# Tuning an antibody Fv against CyaY

A leucine in a loop, with aspartates close by on either side, marked this site on the iron-sulfur cluster assembly protein CyaY from Albidiferax ferrireducens. Every structure here was predicted, and every binding outcome was computed from those models rather than measured.

Target sequence: MNDLEFMDRAENLLKAVETSCDRINDQTLADIDSQRVGSMVTLVFSNKSQIVINLQKPLHEIWLAAKSGGYHYKFDNKQWLDTKGQGEFFANLSRCASEQAGCPLVLNS

Starting Fv: VH: QVQLVQSGAEVKKPGASVKVSCKAFGYIPKSAKFHWVRQAPGQGLEWVGWIRLGNGKTKYAQKFQGRVTMTRDTSISTAYMELSRLRSDDTAVYYCARLFVSDGNKPKDVWGQGTMVTVSS VL: DIQMTQSPSSVSASVGDRVTIACRASQDIEGLVNWYQQRPGKAPQLLIYATSRLASGVPSRFSGSGSGTDFTLTINSLQPEDFATYYCQQHYSFPLTFGGGTKLEIK

Predicted structure:
């Protein structure tokens, strides 16, 4: 995967995160602020805790920083998988967001 | 610490309109939904709808569609609910609320003090 | 709309008693049930969310359980300050709907 392909796929991931937050805010009791600065998305929960999602272009990785820890993902021709084998990006993001929001949430592509 | 303060009690005749305000104090995120819930005297709770402070988006219970209008003024952190063509069965306490605010790993709610609206002929 | 049917409508109990309140949804709501306490003359206040989880600041004598369509709120060792009306509420979908309420009186 070259840099242009990485940036395109990563941008699609970030847009899907933002779209998922809009849907959650419209359809559930949760209120999640999503803030975009360039290639970084920050989710801010009502308790002021955060999830930060950014790109590591030299590594072709997506980095997820949540209250539970930091996670790194690579694209495997199909989906973004944890570099330590701990699952798919949106599944892990959903778990982290649910913990920080205090209710079950689903974020997806 | 978030606090919601509502406008005072109102007495109206059938066919009139009422506009209730809800001013928020403290930190309010852009995504915040302000819910409106009413309670007729001696009765249970009834959800009217919500408005998102940041963008003014609304959702109303079907029962109130066409009679309720929710607006906001972000410069003073205030949400409004207007109910038109009032009937005697609209007599209730009207609450504004933030229904799911996380506090650490546990949610809490924040309610205004309520606004009594009395509709009598 | 999802109907929430709550029972009993009232109950009298003594300090120290165990009280159980039931709530039935008209469809499976995936455990998205809240319980609220409303003291006389006051706004409601969240007690239980996601069927069984305590809201912030709620004493451990409150508990919730249930699945599918059937849910319960239990108060262990009733205290004088627990004199109030209790509502279940689903948030599976809008419109949000509440049970009819259970008034708890201390005899």
């Amino acid at each position: 995967m070259n840099d242009l392909e990485f940036m395109d796929r990563a941008e699609n991931l970030l847009k899907a995160v933002e779209t998922s937050c809009d849907r959650i805010n419209d359809q559930t009791l949760a209120d999640i602020d999503s803030q975009r600065v360039g290639s970084m998305v920050t989710l801010v929960f009502s308790n002021k805790s955060q999830i930060v999602i950014n790109l590591q272009k030299p590594l072709h990785e997506i980095w997820l920083a949540a209250k539970s820890g930091g996670y790194h993902y690579k694209f495997d021709n199909k989906q973004w998988l944890d570099t330590k084998g701990q699952g798919e990006f949106f599944a892990n993001l959903s778990r982290c967001a649910s913990e920080q929001a205090g209710c079950p949430l689903v974020l997806n592509s | 610490q978030v606090q919601l303060v509502q406008s005072g009690a109102e007495v109206k005749k059938p066919g009139a309109s009422v506009k209730v305000s809800c001013k928020a104090f403290g930190y309010i995120p852009k995504s915040a939904k302000f819910h409106w819930v009413r309670q007729a005297p001696g009765q249970g709770l009834e959800w009217v709808g919500w408005i998102r402070l940041g963008n003014g988006k609304t959702k109303y219970a079907q029962k109130f569609q066409g009679r309720v209008t929710m607006t906001r003024d972000t410069s003073i952190s205030t949400a409004y609910m207007e109910l038109s063509r009032l009937r005697s069965d609209d007599t209730a306490v009207y609450y504004c609320a933030r229904l799911f605010v996380s506090d650490g790993n546990k949610p809490k709610d924040v309610w205004g003090q309520g606004t009594m609206v009395t509709v009598s002929s | 709309d999802i109907q929430m049917t709550q029972s009993p409508s009232s109950v009298s109990a003594s300090v120290g008693d165990r009280v159980t309140i039931a709530c039935r949804a008209s469809q499976d709501i995936e455990g998205l049930v809240n319980w609220y306490q409303q003291r006389p003359g006051k706004a409601p206040q969240l007690l239980i969310y996601a069927t069984s989880r305590l809201a912030s600041g709620v004493p451990s004598r409150f508990s919730g359980s249930g699945s599918g369509t059937d849910f319960t709120l239990t108060i262990n060792s009733l205290q004088p300050e627990d004199f109030a009306t209790y509502y279940c509420q689903q948030h599976y979908s809008f419109p949000l709907t509440f049970g009819g309420g259970t008034k708890l009186e201390i005899k």

Numbering runs sequentially along each chain and follows no antibody scheme. In the starting model, target L29 lay against heavy L99 and F100 and light H91 and L96. Heavy K33 and R98 formed salt bridges with target D31, as heavy R52 and K57 did with target D26.

## Step 1: Heavy K30R

Heavy K30R, in CDR-H1, left predicted affinity essentially unchanged and was not kept. The lysine had hydrogen-bonded to target D33 through its backbone, whereas the arginine only grazed that residue. Neither formed a salt bridge, suggesting that the charge was doing little here.

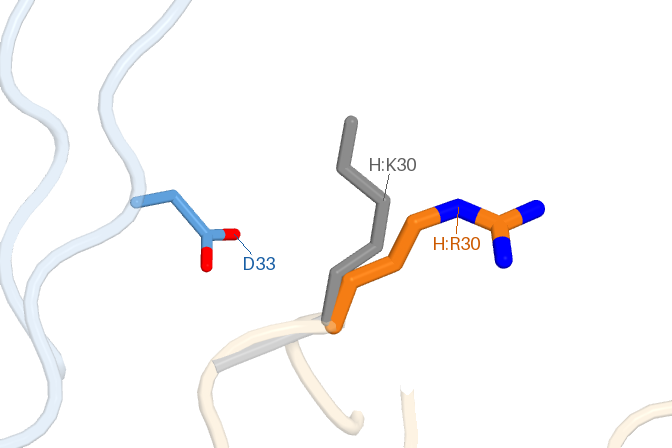
Heavy K30R beside target D33, with the old side chain gray, the new one orange and the target blue. Here and below, any dashes link polar atoms that lie close in one sampled model; the text counts only contacts that most of the models share.

## Step 2: Heavy F100I and light L32M

With heavy F100I and light L32M, the Fv was predicted to bind about as well as before, so the starting design stood. In CDR-H3, isoleucine retained the phenylalanine's contact with target L29 but gave up target G102 and C103. Heavy P107 settled against target G102, perhaps compensating. In CDR-L1, methionine simply took over the leucine's place against target P104.

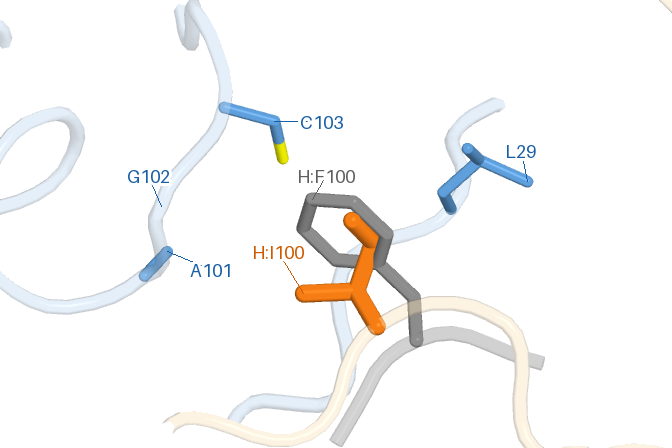
Heavy F100I with target L29, A101, G102 and C103.

## Step 3: Heavy K30Y/R52K/F100H

Heavy K30Y/R52K/F100H made no appreciable difference to predicted affinity and was set aside. Tyrosine preserved the backbone hydrogen bond to target D33. In CDR-H2, lysine maintained the salt bridge to target D26, though it lost the arginine's bond to the target N25 backbone. Histidine still met target L29 but no longer G102 or C103. Each replacement did part of the old job, which may explain the tolerance.

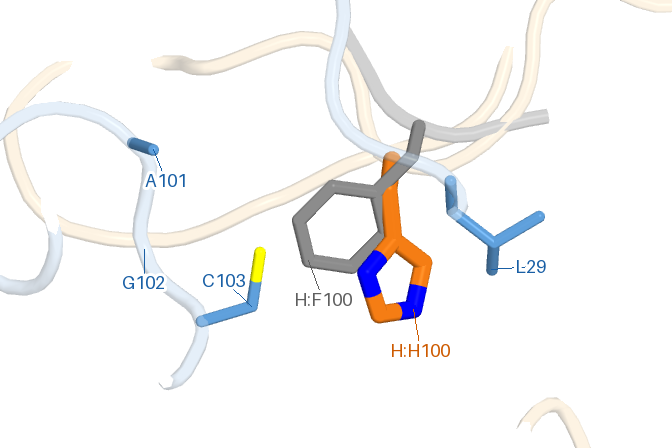
Heavy F100H with target L29 and A101 through C103.

## Step 4: Heavy A32H/W50H

Heavy A32H/W50H was predicted to destabilize the complex severely. Heavy H32 pressed against target D31, which alanine had only brushed, while heavy H50 largely lost the tryptophan's contact with target D26. Heavy Y27 also left target K48, and heavy K30 lost its bond to target D33. Crowding in CDR-H1 or loss of the broad indole ring in CDR-H2 could have been responsible.

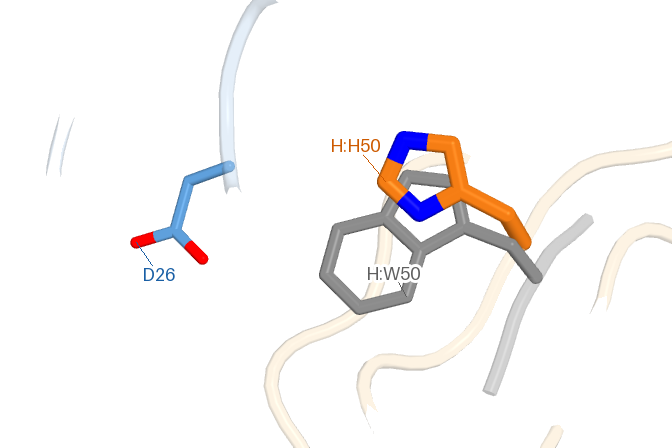
Heavy W50H beside target D26.

## Step 5: Heavy S31F

Predicted affinity decreased with heavy S31F. The serine had nestled against target D31 and D33, hydrogen-bonding to D33 and the backbone of target I32. Phenylalanine kept only the bond from its own backbone to target D33. Because this substitution came alone, it argued fairly directly for a small hydroxyl group at this polar spot.

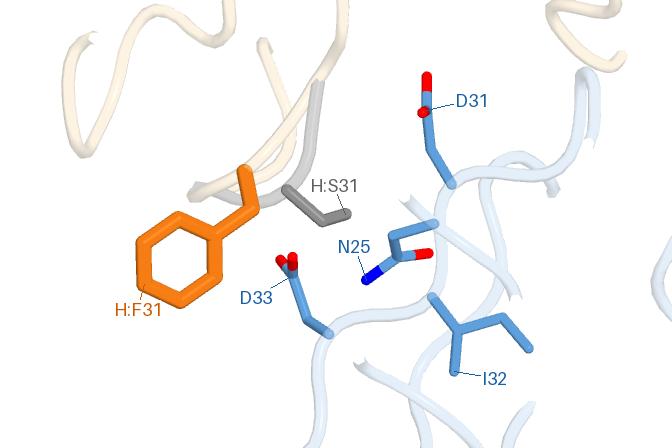
Heavy S31F with target N25, D31, I32 and D33.

## Step 6: Heavy P107L

Heavy P107L was predicted to stabilize the complex slightly and became the best design so far. Proline, in CDR-H3, had scarcely reached target G102, but leucine rested against it. Glycine leaves its backbone accessible, so a longer side chain may have found useful surface there. Losses elsewhere, including the hydrogen bond from heavy N105 to target K67, may have limited the gain.

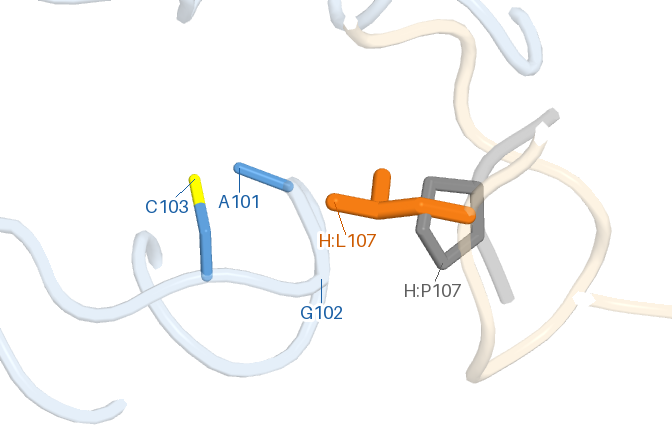
Heavy P107L with target A101, G102 and C103.

## Step 7: Heavy F100I/L107M

The heavy F100I/L107M variant was predicted to bind worse than the best design so far. Methionine covered target A101 as well as G102, while isoleucine held target L29 and let go of C103. Heavy S102 lost its hydrogen bonding to target S46, as did heavy K30 to target D33. The extra packing apparently did not make up for these losses.

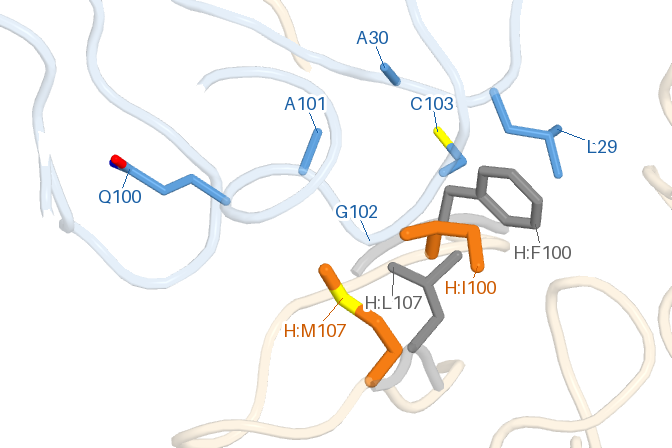
Heavy F100I/L107M with target L29, A30 and Q100 through C103.

## Step 8: Heavy K30P/L107I and light E30S

Combining heavy K30P/L107I with light E30S decreased predicted affinity. Proline touched target D33 without the former backbone hydrogen bond, and neighbouring heavy S31 lost its bond to target I32. Proline restricts the backbone and lacks an amide hydrogen, making it a plausible but unproven cause. Isoleucine still lay against target G102, and light position 30 had no consistent target contact before or after.

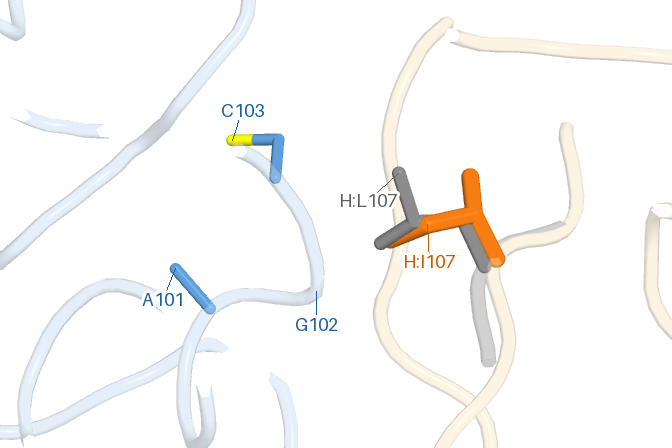
Heavy L107I with target A101, G102 and C103.

## Step 9: Heavy P29L/S102I/L107P

Heavy P29L/S102I/L107P was predicted to bind better and was carried forward, undoing the substitution from step 6. Heavy P29 had only skimmed target D33, whereas leucine spread across target D31, D33, V44, F45 and S46. Heavy I102 gave up the serine's side-chain hydrogen bonds but kept its backbone bond to target S46 and lay against target N47 and A101. The restored heavy P107 made no lasting contact. The leucine's broad, partly hydrophobic footprint offered an attractive explanation, although no variant isolated its contribution.

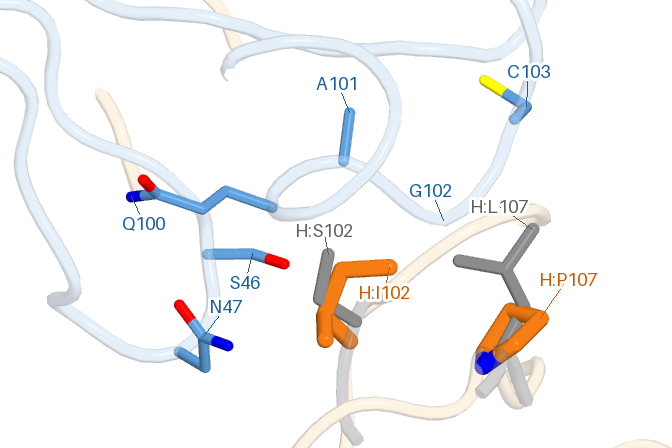
Heavy S102I/L107P with target S46, N47 and Q100 through C103.

## Step 10: Heavy A32Y/K33F

Predicted affinity decreased sharply with heavy A32Y/K33F. The Fv could not be placed reliably on the target, so its new contacts could not be interpreted. Heavy K33 had paired with target D31 and hydrogen-bonded to the backbone of target N25, T28 and A30, none of which a phenyl ring can do. Tyrosine also added bulk where alanine had just reached target D31.

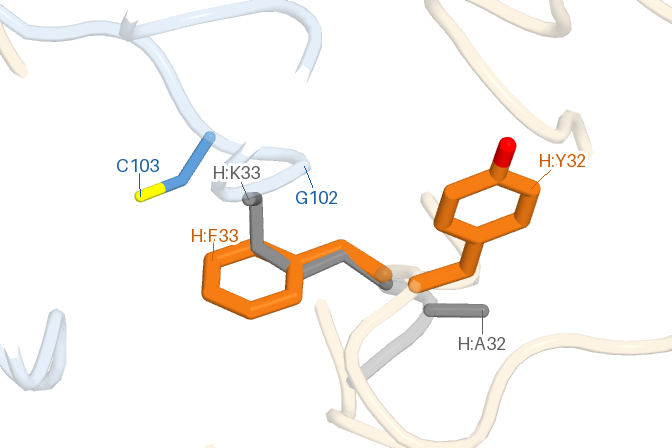
Heavy A32Y/K33F with target G102 and C103, the old binder overlaid on the new pose.

## Step 11: Heavy K33H/N105H

Heavy K33H/N105H was predicted to destabilize the complex greatly. Heavy H33 hydrogen-bonded to target N25 and D31, but the salt bridge and the bonds to target T28 and A30 disappeared. Heavy position 105 stayed at the fringe, near target K67. Histidine is shorter than lysine and mostly neutral, so it probably could not satisfy the loop's cluster of oxygens.

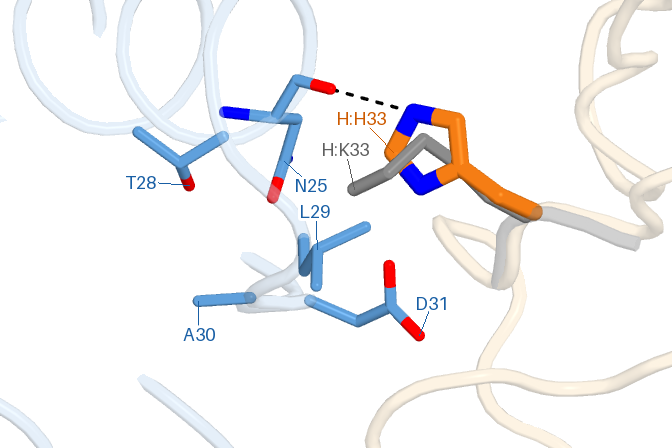
Heavy K33H with target N25 and T28 through D31.

## Step 12: Light S93T

Light S93T was predicted to neither stabilize nor destabilize the complex noticeably, and the step 9 design stayed. Neither serine nor threonine engaged the target consistently from this CDR-L3 position, so the added methyl presumably had little to act on.

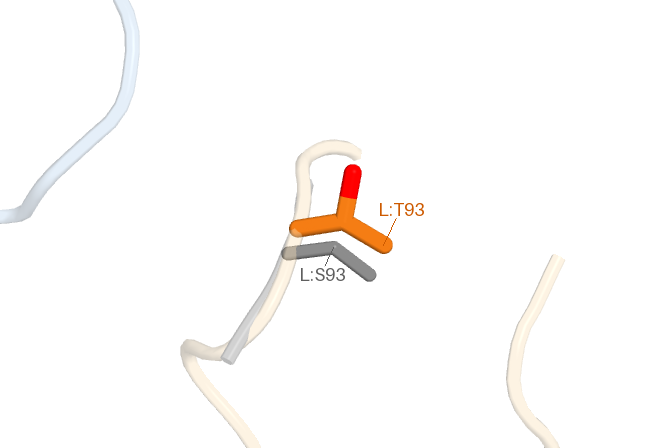
Light S93T, with no target residue near enough to draw.

## Step 13: Heavy L29W and light N34I

The Fv carrying heavy L29W and light N34I was predicted to bind worse. Tryptophan retained target D33, F45 and S46 but lost D31 and V44, and nearby heavy Y27 came off target K48. The ring may have been too large for the space leucine had occupied. Light position 34 remained in marginal contact with target L29, though an indirect effect could not be excluded.

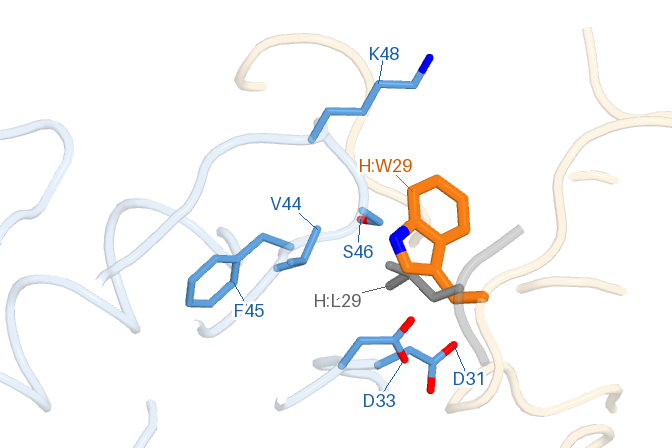
Heavy L29W with target D31, D33, V44, F45, S46 and K48.

## Step 14: Heavy H35V and light F94Q

Together, heavy H35V and light F94Q were predicted to destabilize the complex. Glutamine traded the phenylalanine's packing against target Q27 and T28 for a hydrogen bond to the target D26 backbone. That may have been a poor exchange, since such bonds compete with water. Valine lost the histidine's faint contact with target L29, and heavy K33 stopped packing there too.

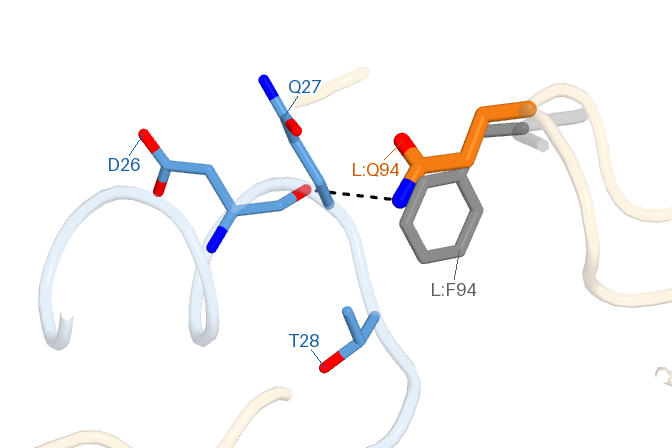
Light F94Q with target D26, Q27 and T28.

## Step 15: Heavy L29R/N105D

Heavy L29R/N105D decreased predicted affinity. Arginine gained a salt bridge to target D33 but abandoned target V44 and F45, and heavy S31 lost its bond to target I32. Aspartate at heavy 105 did not pair with target K67, which asparagine had lightly touched. Matching charges apparently did not repay the lost packing.

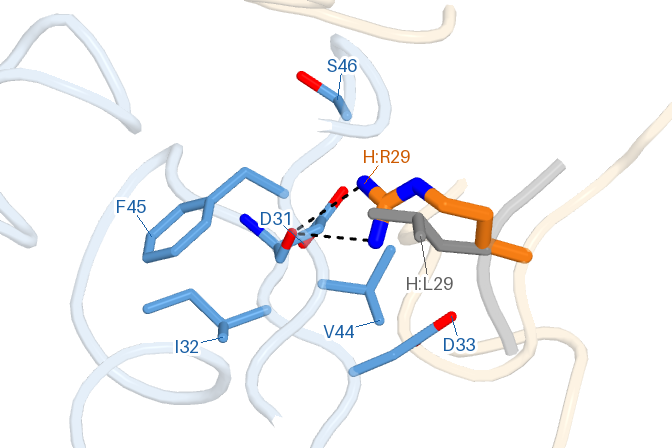
Heavy L29R with target D31 through D33 and V44 through S46.

## Step 16: Heavy F100I and light G31S

Predicted affinity increased slightly with heavy F100I and light G31S, and both were kept. Isoleucine held target L29 and G102 while releasing C103, and serine just reached target P104, where glycine had made no stable contact. Heavy Y27 and V101 gained packing against target S46, and heavy I102 against target Q100. Heavy F100I had also appeared in the neutral step 2 and the unfavorable step 7, so any benefit from it probably depended on its neighbours.

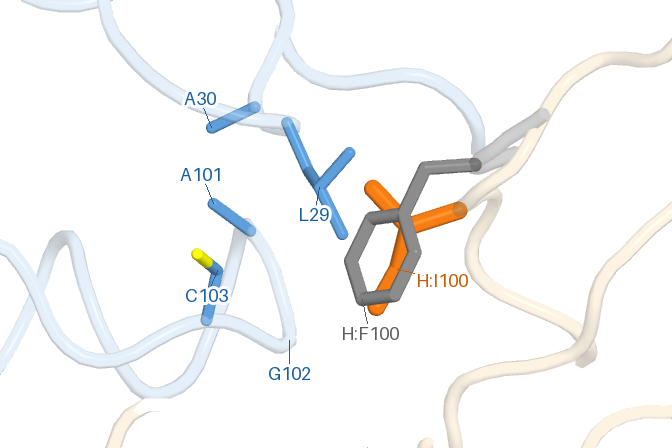
Heavy F100I with target L29, A30 and A101 through C103.

## The final design

The step 16 design was the best overall and was predicted to bind far better than the start, with a confidently modelled interface. It carried heavy P29L/F100I/S102I and light G31S.

Final Fv: VH: QVQLVQSGAEVKKPGASVKVSCKAFGYILKSAKFHWVRQAPGQGLEWVGWIRLGNGKTKYAQKFQGRVTMTRDTSISTAYMELSRLRSDDTAVYYCARLIVIDGNKPKDVWGQGTMVTVSS VL: DIQMTQSPSSVSASVGDRVTIACRASQDIESLVNWYQQRPGKAPQLLIYATSRLASGVPSRFSGSGSGTDFTLTINSLQPEDFATYYCQQHYSFPLTFGGGTKLEIK

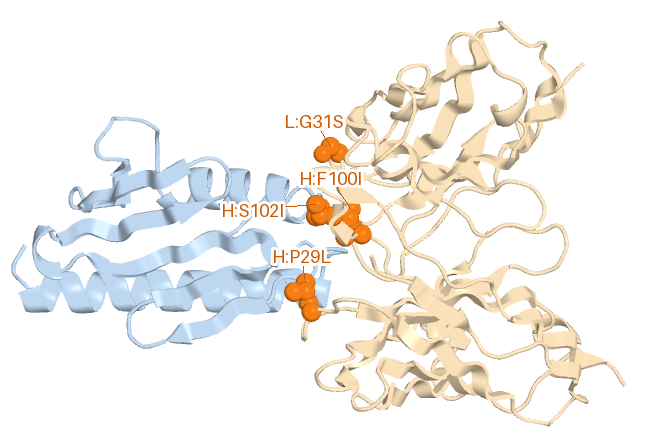
The final complex, with the target pale blue, the binder pale orange and side chains that differ from the start as orange spheres.

## What this target wants

The predictions favored polar anchors along target N25 to D33: lysine at heavy 33 for target D31 and the nearby backbone, and serine at heavy 31 for target I32 and D33. Basic residues at heavy 52, 57 and 98 supplied further salt bridges, although the latter two were never varied.

Around these anchors, the models favored medium-sized hydrophobic side chains: leucine at heavy 29 against target V44 and F45, isoleucine at heavy 102 against target N47 and A101, and isoleucine or phenylalanine at heavy 100 against target L29. They also favored keeping the aromatic heavy W50 and light F94 over target D26 to T28.

The predictions argued against rings at heavy 31 to 33, proline at heavy 30, and tryptophan or arginine at heavy 29. Of these, only heavy S31F was tested alone, so the other warnings remain inferences from combined substitutions.